# Designing an antibody against a DUF3489 domain-containing protein

The target is a DUF3489 domain-containing protein from Rhodobacterales.

Target sequence: MIIDPKSKTKVQASKPTGQKLTRQQQLAKLLCRKSGASVAQIQKAFGWQPHTARAAISMLRKGGMAIERTDTGKGPVYGAASEG

Starting antibody Fv, with heavy and light chains each numbered sequentially: VH: QVQLVQSGAEVKKPGSSVKVSCKASGGSINDYAIGWVRQAPGQGLEWVGSVIAKAEITNYARKFQGRVTITADKSSNIAYMELTSLRFEDTAVYYCARGAGFESEYDPDDYYFVFDVWGQGTTVTVSS VL: QSALTQPPSASGSPGQSVTISCTGTYNDVRRLNYVSWYQQHAGKVPKLMIFEVSKRPSGVPDRFSGSKSGNTASLTVSGLQAEDEADYYCSSRGSSPEPIVFGGGTKLTVL

Predicted starting complex, target first:
Amino acid sequence: MIIDPKSKTKVQASKPTGQKLTRQQQLAKLLCRKSGASVAQIQKAFGWQPHTARAAISMLRKGGMAIERTDTGKGPVYGAASEG
Amino acid sequence: QVQLVQSGAEVKKPGSSVKVSCKASGGSINDYAIGWVRQAPGQGLEWVGSVIAKAEITNYARKFQGRVTITADKSSNIAYMELTSLRFEDTAVYYCARGAGFESEYDPDDYYFVFDVWGQGTTVTVSS
Amino acid sequence: QSALTQPPSASGSPGQSVTISCTGTYNDVRRLNYVSWYQQHAGKVPKLMIFEVSKRPSGVPDRFSGSKSGNTASLTVSGLQAEDEADYYCSSRGSSPEPIVFGGGTKLTVL
């Protein structure tokens, strides 16, 4: 299966104008930022416990989204994988 | 103590849709996944898909992608599975199950689920 | 396709030990670190017996044990009893995008 920016979790044919993004789309967008997101940032953005944030990252990855972990001095940061 | 109670049996025609409900009692689904597993007559268990109720994030088995929608209503403590474009081979008992989540001891980036509480099953029969 | 292969049947006499195998179709032994086992009596719902290879949920007797070696996970039922007659399914993570896959099941008969 191709693990490109178009993950299998993005199966909608179009983006409806005027409708809000799903939680899944919101999380994917957050991870696609240049800075990515830590577990704490995901928790703050959605009001989730740490285990919910970790489960959500894992579910997106298992659904085909290429997500990389980058270890930093302040802990791990998760982001959309660059090419390669 | 947590129990999952599913909606009743359904008889459907090919090409139609079915929506099965799964209500949790004795506990909240908000900290768990709800998975859907089916079993055709005389056959084994087959995972259909799962939702993380609080996050509203889903995964579906490749076989069902495009025909299944799994949702959770956090306020009512009910999860749903809707399967469209029904075929004769969709005849099965459909179970909902609570996915207890664990951090992997082997890969810190992995979080996995095991199904520790099961609903009673909902028989869906596709017949012309 | 299922990534987990089980024998369709197994049998033993009361008091004996029986081992049920669950073999991956891929050579990534890390996926077998997530193996769980479910018991299903005829007409009943599945019950979790083993998770993460060898861990038993509360209430599961220690005569049910799990292990893995190479690309094969195993469920061993020692001290076989009549009530152990059931179908047994292994489960683990599948290839992306399927985080969960079940083996085909093994019917255990107590002779």
């Amino acid at each position: 299966m191709i693990i490109d920016p178009k993950s299998k979790t993005k199966v909608q044919a179009s983006k409806p104008t005027g409708q809000k993004l799903t939680r899944q789309q919101q999380l994917a967008k957050l991870l696609c930022r240049k800075s990515g997101a830590s577990v704490a940032q995901i928790q703050k953005a959605f009001g989730w416990q740490p285990h919910t944030a970790r489960a959500a990252i894992s579910m997106l990855r298992k659904g085909g989204m290429a997500i990389e972990r980058t270890d930093t001095g302040k802990g791990p940061v998760y982001g959309a994988a660059s090419e390669g | 103590q947590v129990q999952l109670v599913q909606s009743g049996a359904e008889v459907k025609k090919p090409g139609s849709s079915v929506k099965v409900s799964c209500k949790a009692s004795g506990g909240s689904i908000n900290d768990y996944a709800i998975g859907w597993v089916r079993q055709a007559p005389g056959q084994g268990l087959e995972w259909v898909g799962s939702v993380i109720a609080k996050a509203e994030i889903t995964n579906y088995a490749r076989k069902f992608q495009g025909r299944v929608t799994i949702t959770a209503d956090k306020s009512s403590n009910i999860a749903y599975m809707e399967l469209t474009s029904l075929r004769f081979e969709d005849t099965a008992v459909y179970y909902c199950a609570r996915g207890a989540g664990f951090e992997s001891e082997y890969d810190p980036d992995d979080y996995y689920f095991v199904f520790d509480v099961w609903g009673q099953g909902t028989t869906v029969t596709v017949s012309s | 396709q299922s990534a987990l292969t089980q024998p369709p049947s197994a049998s033993g006499s009361p008091g004996q030990s029986v081992t049920i195998s669950c073999t991956g179709t891929y050579n990534d032994v890390r996926r077998l670190n997530y193996v769980s086992w479910y018991q299903q009596h005829a007409g009943k719902v599945p019950k979790l017996m083993i998770f993460e290879v060898s861990k038993r949920p509360s209430g599961v007797p220690d005569r049910f044990s799990g292990s893995k070696s190479g690309n094969t996970a195993s469920l061993t039922v020692s001290g076989l009893q009549a009530e152990d007659e059931a179908d047994y399914y292994c489960s683990s993570r599948g290839s992306s995008p399927e985080p969960i896959v079940f083996g085909g099941g093994t019917k255990l008969t107590v002779l």

All structures and binding effects here, however believable, are computed rather than measured.

## Heavy I52L/K54I

What happens when heavy I52L/K54I reshapes one CDR-H2 side chain and removes another's charge? Predicted affinity increases greatly, and this becomes the working design.

Leu52 keeps isoleucine's contacts with target Ala55 and Met59 and adds target Ala56. Ile54 stays against target Trp48, leaves target Thr52, and gains a backbone hydrogen bond to target Arg23. Nonpolar side chains probably suit this patch, though neither replacement is tested alone.

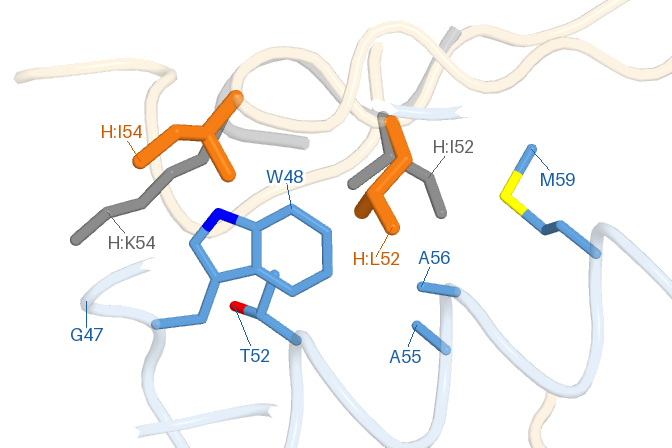
Heavy I52L/K54I near target Trp48, Ala55, Ala56 and Met59, with old side chains gray, new ones orange and target residues blue. Only one of the repeated predictions is pictured each time, with dashes for its possible hydrogen bonds; the discussion ignores those that don't recur across predictions.

## Heavy D31L

How much does heavy D31L, in CDR-H1, matter? The variant ranks far lower.

Asp31 only grazes target Gln49, His51 and Thr52, yet with leucine the antibody cannot be placed reliably. Such faint contacts do not explain the drop.

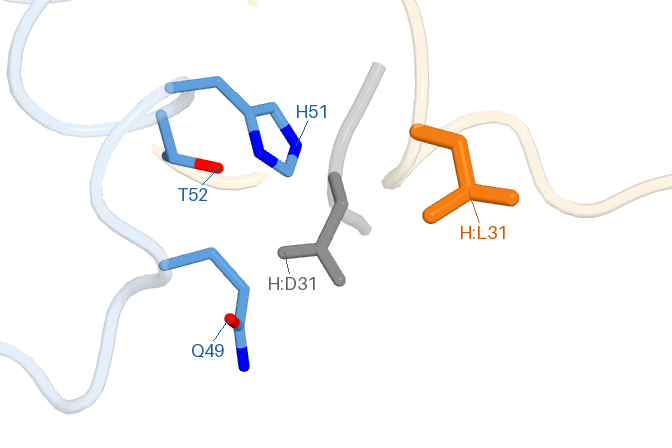
Heavy D31L beside target Gln49, His51 and Thr52.

## Heavy N59S/E103D

What if heavy N59S/E103D shortens two polar side chains? By the model, binding becomes much less likely.

Asn59 rests on target Met59 and hydrogen-bonds to its backbone, whereas serine hardly reaches it. Asp103 preserves glutamate's salt bridge to target Arg54, but heavy Asp110 loses its bridge to target Lys62. Lost reach at 59 is a plausible cause, though not an isolated one.

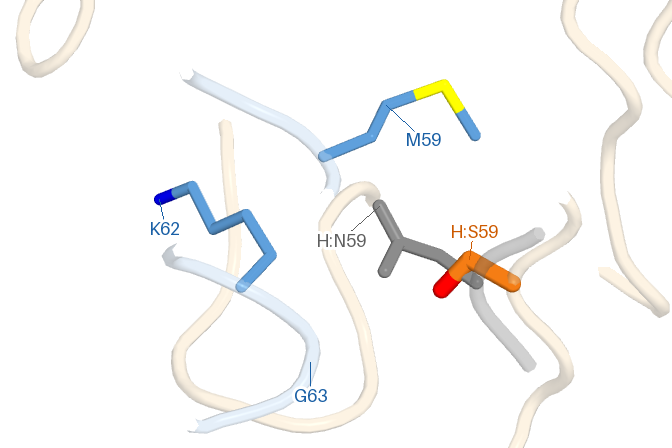
Heavy N59S near target Met59, Lys62 and Gly63.

## Heavy F113E

What does trading a CDR-H3 ring for an acid, heavy F113E, do? Predicted affinity decreases.

Phe113 lies against target Ala55 and Met59, while glutamate only brushes the methionine. A charged group is presumably a poor cover for this nonpolar surface.

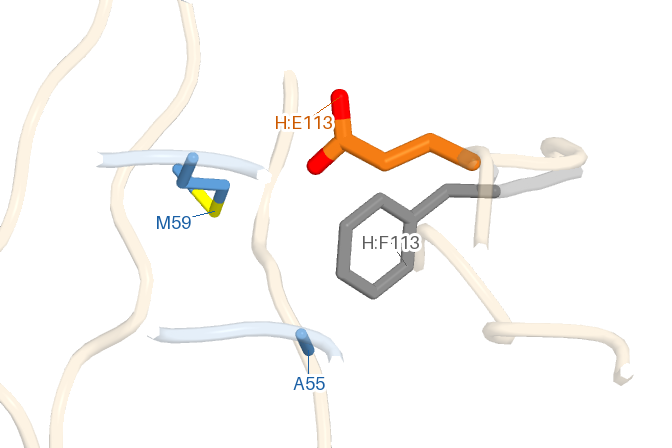
Heavy F113E beside target Ala55 and Met59.

## Heavy A55V/I57L

How does the conservative pair heavy A55V/I57L fare? It ranks far below the working design.

Val55 keeps alanine's contact with target Trp48 and adds target Ala56. Leu57, like isoleucine, meets target Gln24, Ala56, Met59 and Leu60. The contacts leave the result unexplained, although extra bulk or altered branching might strain the fit.

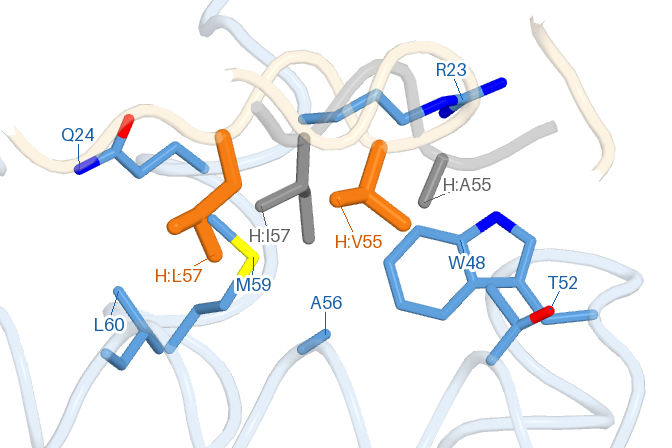
Heavy A55V/I57L among target Gln24, Trp48, Ala56, Met59 and Leu60.

## Heavy D31L/E56S

What follows when heavy D31L/E56S removes two acids? The variant is far less likely to bind, by the model.

Glu56 forms a salt bridge with target Arg23 in the working design, but the variant has no trustworthy pose to compare. D31L alone has the same effect, so this says little about serine.

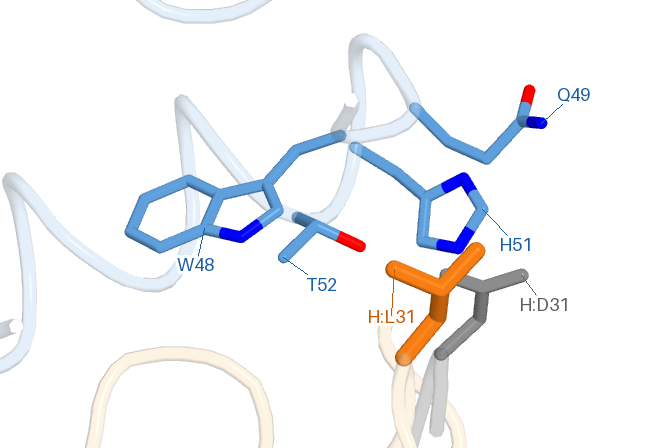
Heavy D31L, overlaid on the earlier pose, near target Gln49, His51 and Thr52.

## Heavy D110V

Where does heavy D110V, in CDR-H3, leave the design? It ranks lower.

Asp110 pairs with target Lys62, whereas valine finds no lasting partner. The pose shifts, and heavy Tyr111 loses its backbone hydrogen bond to that lysine. The salt bridge may help position the loop in this design.

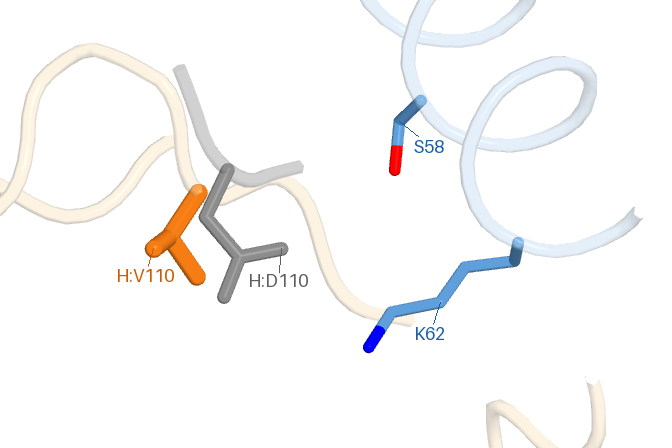
Heavy D110V near target Ser58 and Lys62.

## Heavy I57T

What about a smaller, more polar residue, as in heavy I57T? The result is a decrease in predicted affinity.

Threonine retains target Gln24, Met59 and Leu60 but loses target Ala56. Together with the earlier leucine variant, this suggests that isoleucine's shape matters as well as its hydrophobicity.

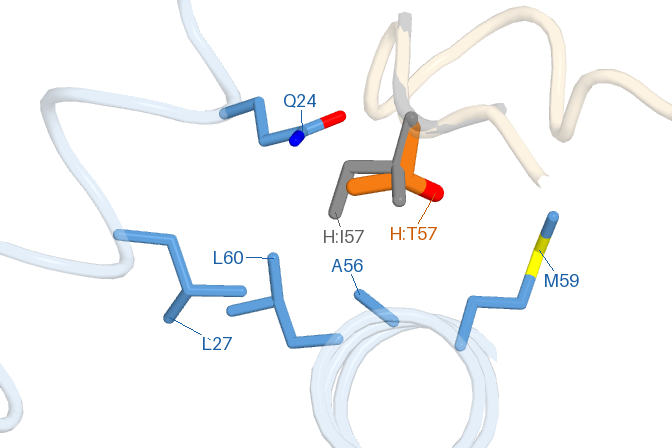
Heavy I57T among target Gln24, Ala56, Met59 and Leu60.

## Heavy A33P

What does a proline in CDR-H1, heavy A33P, bring? The variant ranks higher and becomes the working design.

Ala33 has no consistent contact, but proline reaches target Ala55 and Met59. Nearby, heavy Asp31 gains packing and a backbone hydrogen bond with target Thr52, and heavy Tyr32 meets target His51. The ring may both fill space and steady the loop.

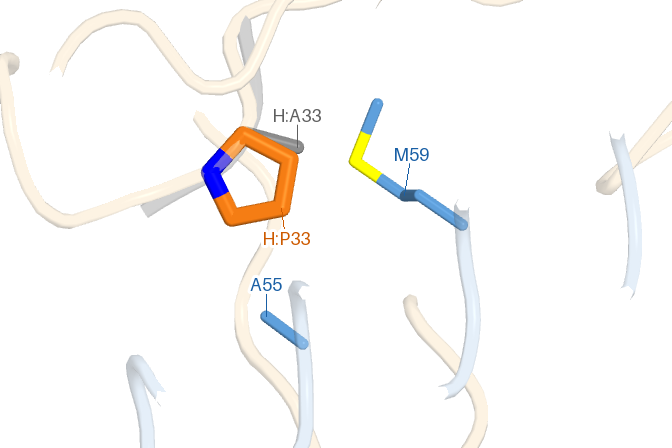
Heavy A33P beside target Ala55 and Met59, with the old binder overlaid on the new pose.

## Heavy A55T/E56H

How does CDR-H2 respond to heavy A55T/E56H? Predicted affinity decreases sharply.

Thr55 still touches target Trp48 but lacks alanine's backbone-to-backbone hydrogen bond with target Gln24. His56 gives up glutamate's packing and hydrogen bond with target Arg23. Heavy Pro33 also loses its contacts, so the disturbance seems to spread between loops.

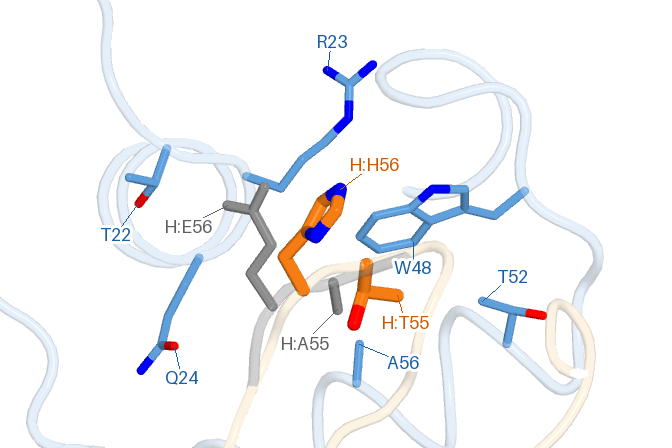
Heavy A55T/E56H near target Arg23, Gln24 and Trp48.

## Heavy D31F/A55N

What comes of adding a ring and an amide with heavy D31F/A55N? The model makes binding far less likely.

In the working design, Asp31 touches target His51 and Thr52, and heavy Ala55 meets target Gln24 and Trp48. No dependable pose emerges for the variant. Earlier trials leave both replacements under suspicion.

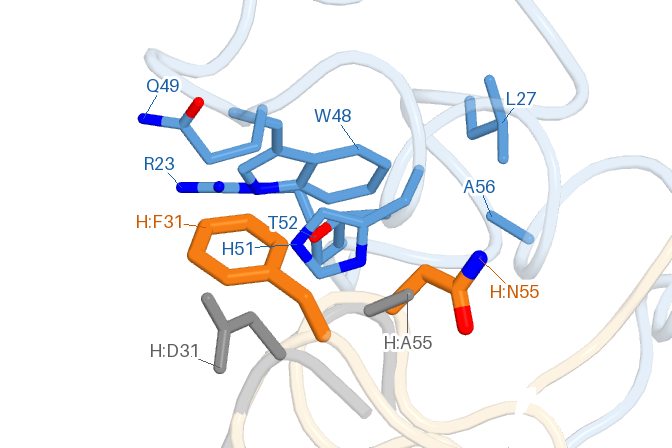
Heavy D31F/A55N, overlaid on the earlier pose, near target Trp48, His51 and Thr52.

## Heavy L52E/T58S

Which way does heavy L52E/T58S move the design? It ranks much lower.

Leu52 covers target Ala55, Ala56 and Met59. In a shifted pose, glutamate keeps only the first and hydrogen-bonds to target His51 and Thr52, which lose contacts with CDR-H1. Heavy position 58 has little contact before or after. The new bonds probably do not repay the lost packing.

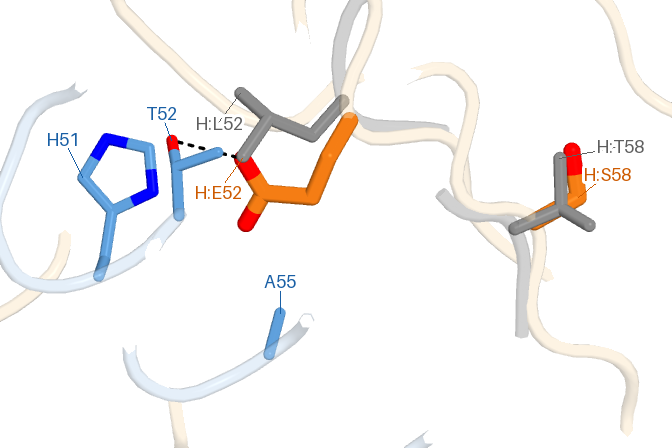
Heavy L52E/T58S near target His51, Thr52 and Ala55, with the old binder overlaid on the new pose.

## Heavy E56L

And if heavy E56L changes position 56 alone? Predicted affinity is about the same, and the working design keeps glutamate.

Leucine loses the contacts with target Arg23 and only skims target Gln24. Heavy Ala55 trades its backbone bond with that glutamine for packing against the arginine. These bonds appear dispensable, which hints that position 55 matters more in A55T/E56H.

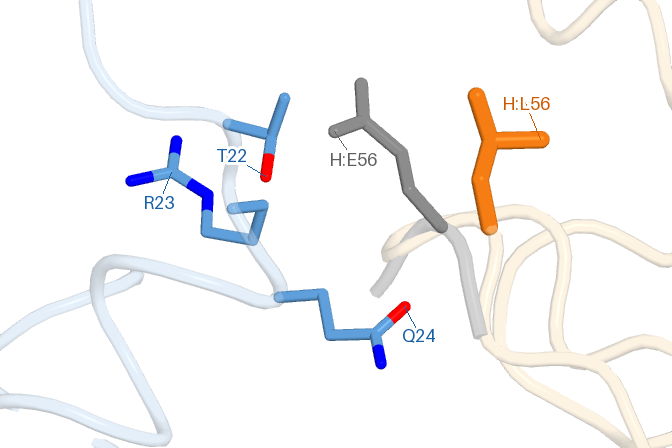
Heavy E56L beside target Thr22, Arg23 and Gln24.

## Heavy Y32D / light P99L

What happens when heavy Y32D / light P99L alters both chains? The variant is more likely to bind, by the model, and both replacements enter the working design.

Asp32 hydrogen-bonds to target His51, where tyrosine only leans. Light Leu99, like proline, rests on target Lys62, and light Gly94 gains a backbone hydrogen bond to it, although light Arg93 brings a like charge close. Either replacement could account for the gain.

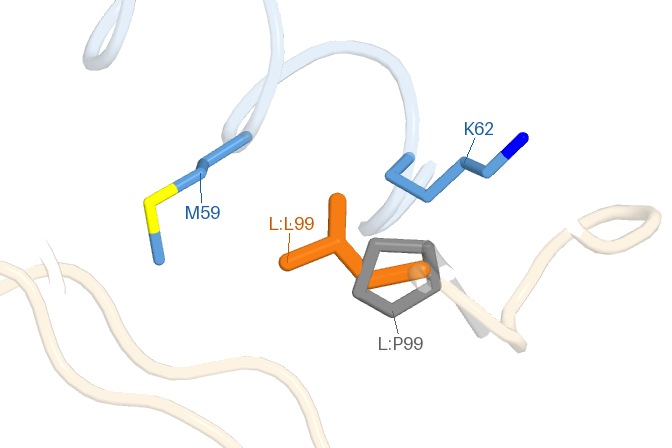
Light P99L near target Met59 and Lys62.

## Heavy P33A/L52W

What if heavy P33A/L52W restores alanine and enlarges position 52? A large decrease in predicted affinity follows.

Ala33 loses proline's packing. Of leucine's partners, target Thr52, Ala55, Ala56 and Met59, tryptophan keeps only Ala55. Heavy Asp31 and Asp32 also lose their hydrogen bonds. Undoing A33P probably contributes, and tryptophan may be too bulky.

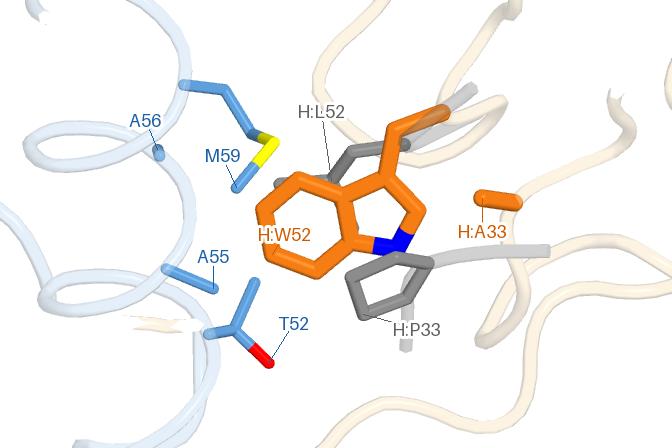
Heavy P33A/L52W among target Thr52, Ala55, Ala56 and Met59.

## Heavy Y111W / light L99K

How do a larger ring and a positive charge, heavy Y111W / light L99K, compare? They rank far lower.

Tyr111 lies along target Arg54, Ala55 and Ser58, with a backbone hydrogen bond to the serine, while tryptophan meets only target His51 and Ala55. Light Lys99 and Gly94 lose hold of target Lys62. Altered ring fit and charge repulsion are both plausible causes.

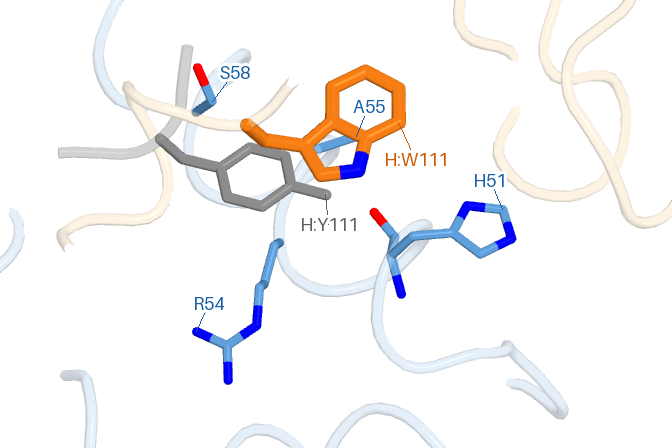
Heavy Y111W near target His51, Arg54, Ala55 and Ser58.

## What the target wants

The best design carries heavy Y32D/A33P/I52L/K54I and light P99L. It ranks far higher than the start, with a confidently predicted interface.

Final sequence: VH: QVQLVQSGAEVKKPGSSVKVSCKASGGSINDDPIGWVRQAPGQGLEWVGSVLAIAEITNYARKFQGRVTITADKSSNIAYMELTSLRFEDTAVYYCARGAGFESEYDPDDYYFVFDVWGQGTTVTVSS VL: QSALTQPPSASGSPGQSVTISCTGTYNDVRRLNYVSWYQQHAGKVPKLMIFEVSKRPSGVPDRFSGSKSGNTASLTVSGLQAEDEADYYCSSRGSSPELIVFGGGTKLTVL

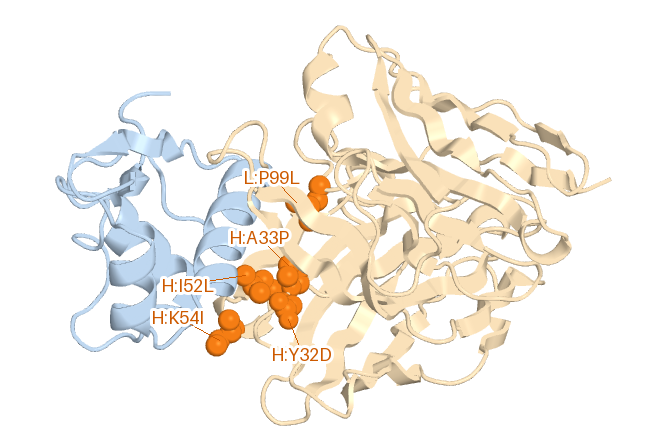
The final complex, with the target pale blue, the binder pale orange and side chains that differ from the start as orange spheres.

The predictions favor closely fitted nonpolar side chains over the target's helical patch of Ala55, Ala56 and Met59, supplied by heavy Pro33, Leu52, Ile57 and Phe113. Beside it, they favor heavy Ile54 and a small heavy Ala55 against target Trp48, heavy Tyr111 along target Arg54 and Ser58, and a nonpolar light residue 99 against target Lys62.

Around this core, they favor hydrogen bonds from heavy Asp31, Asp32 and Asn59 to target Thr52, His51 and Met59, respectively, and CDR-H3 acids near the target's basic residues. Heavy Asp109 pairs with target Arg61, and Asp110 is preferred to valine, although its salt bridge is absent from the final model. Heavy position 56 tolerates leucine.

They disfavor acids in the nonpolar core and large hydrophobic residues at heavy 31. On the evidence of paired replacements only, they also disfavor extra bulk at heavy 52, 55 and 111, a shorter side chain at heavy 59, and lysine at light 99.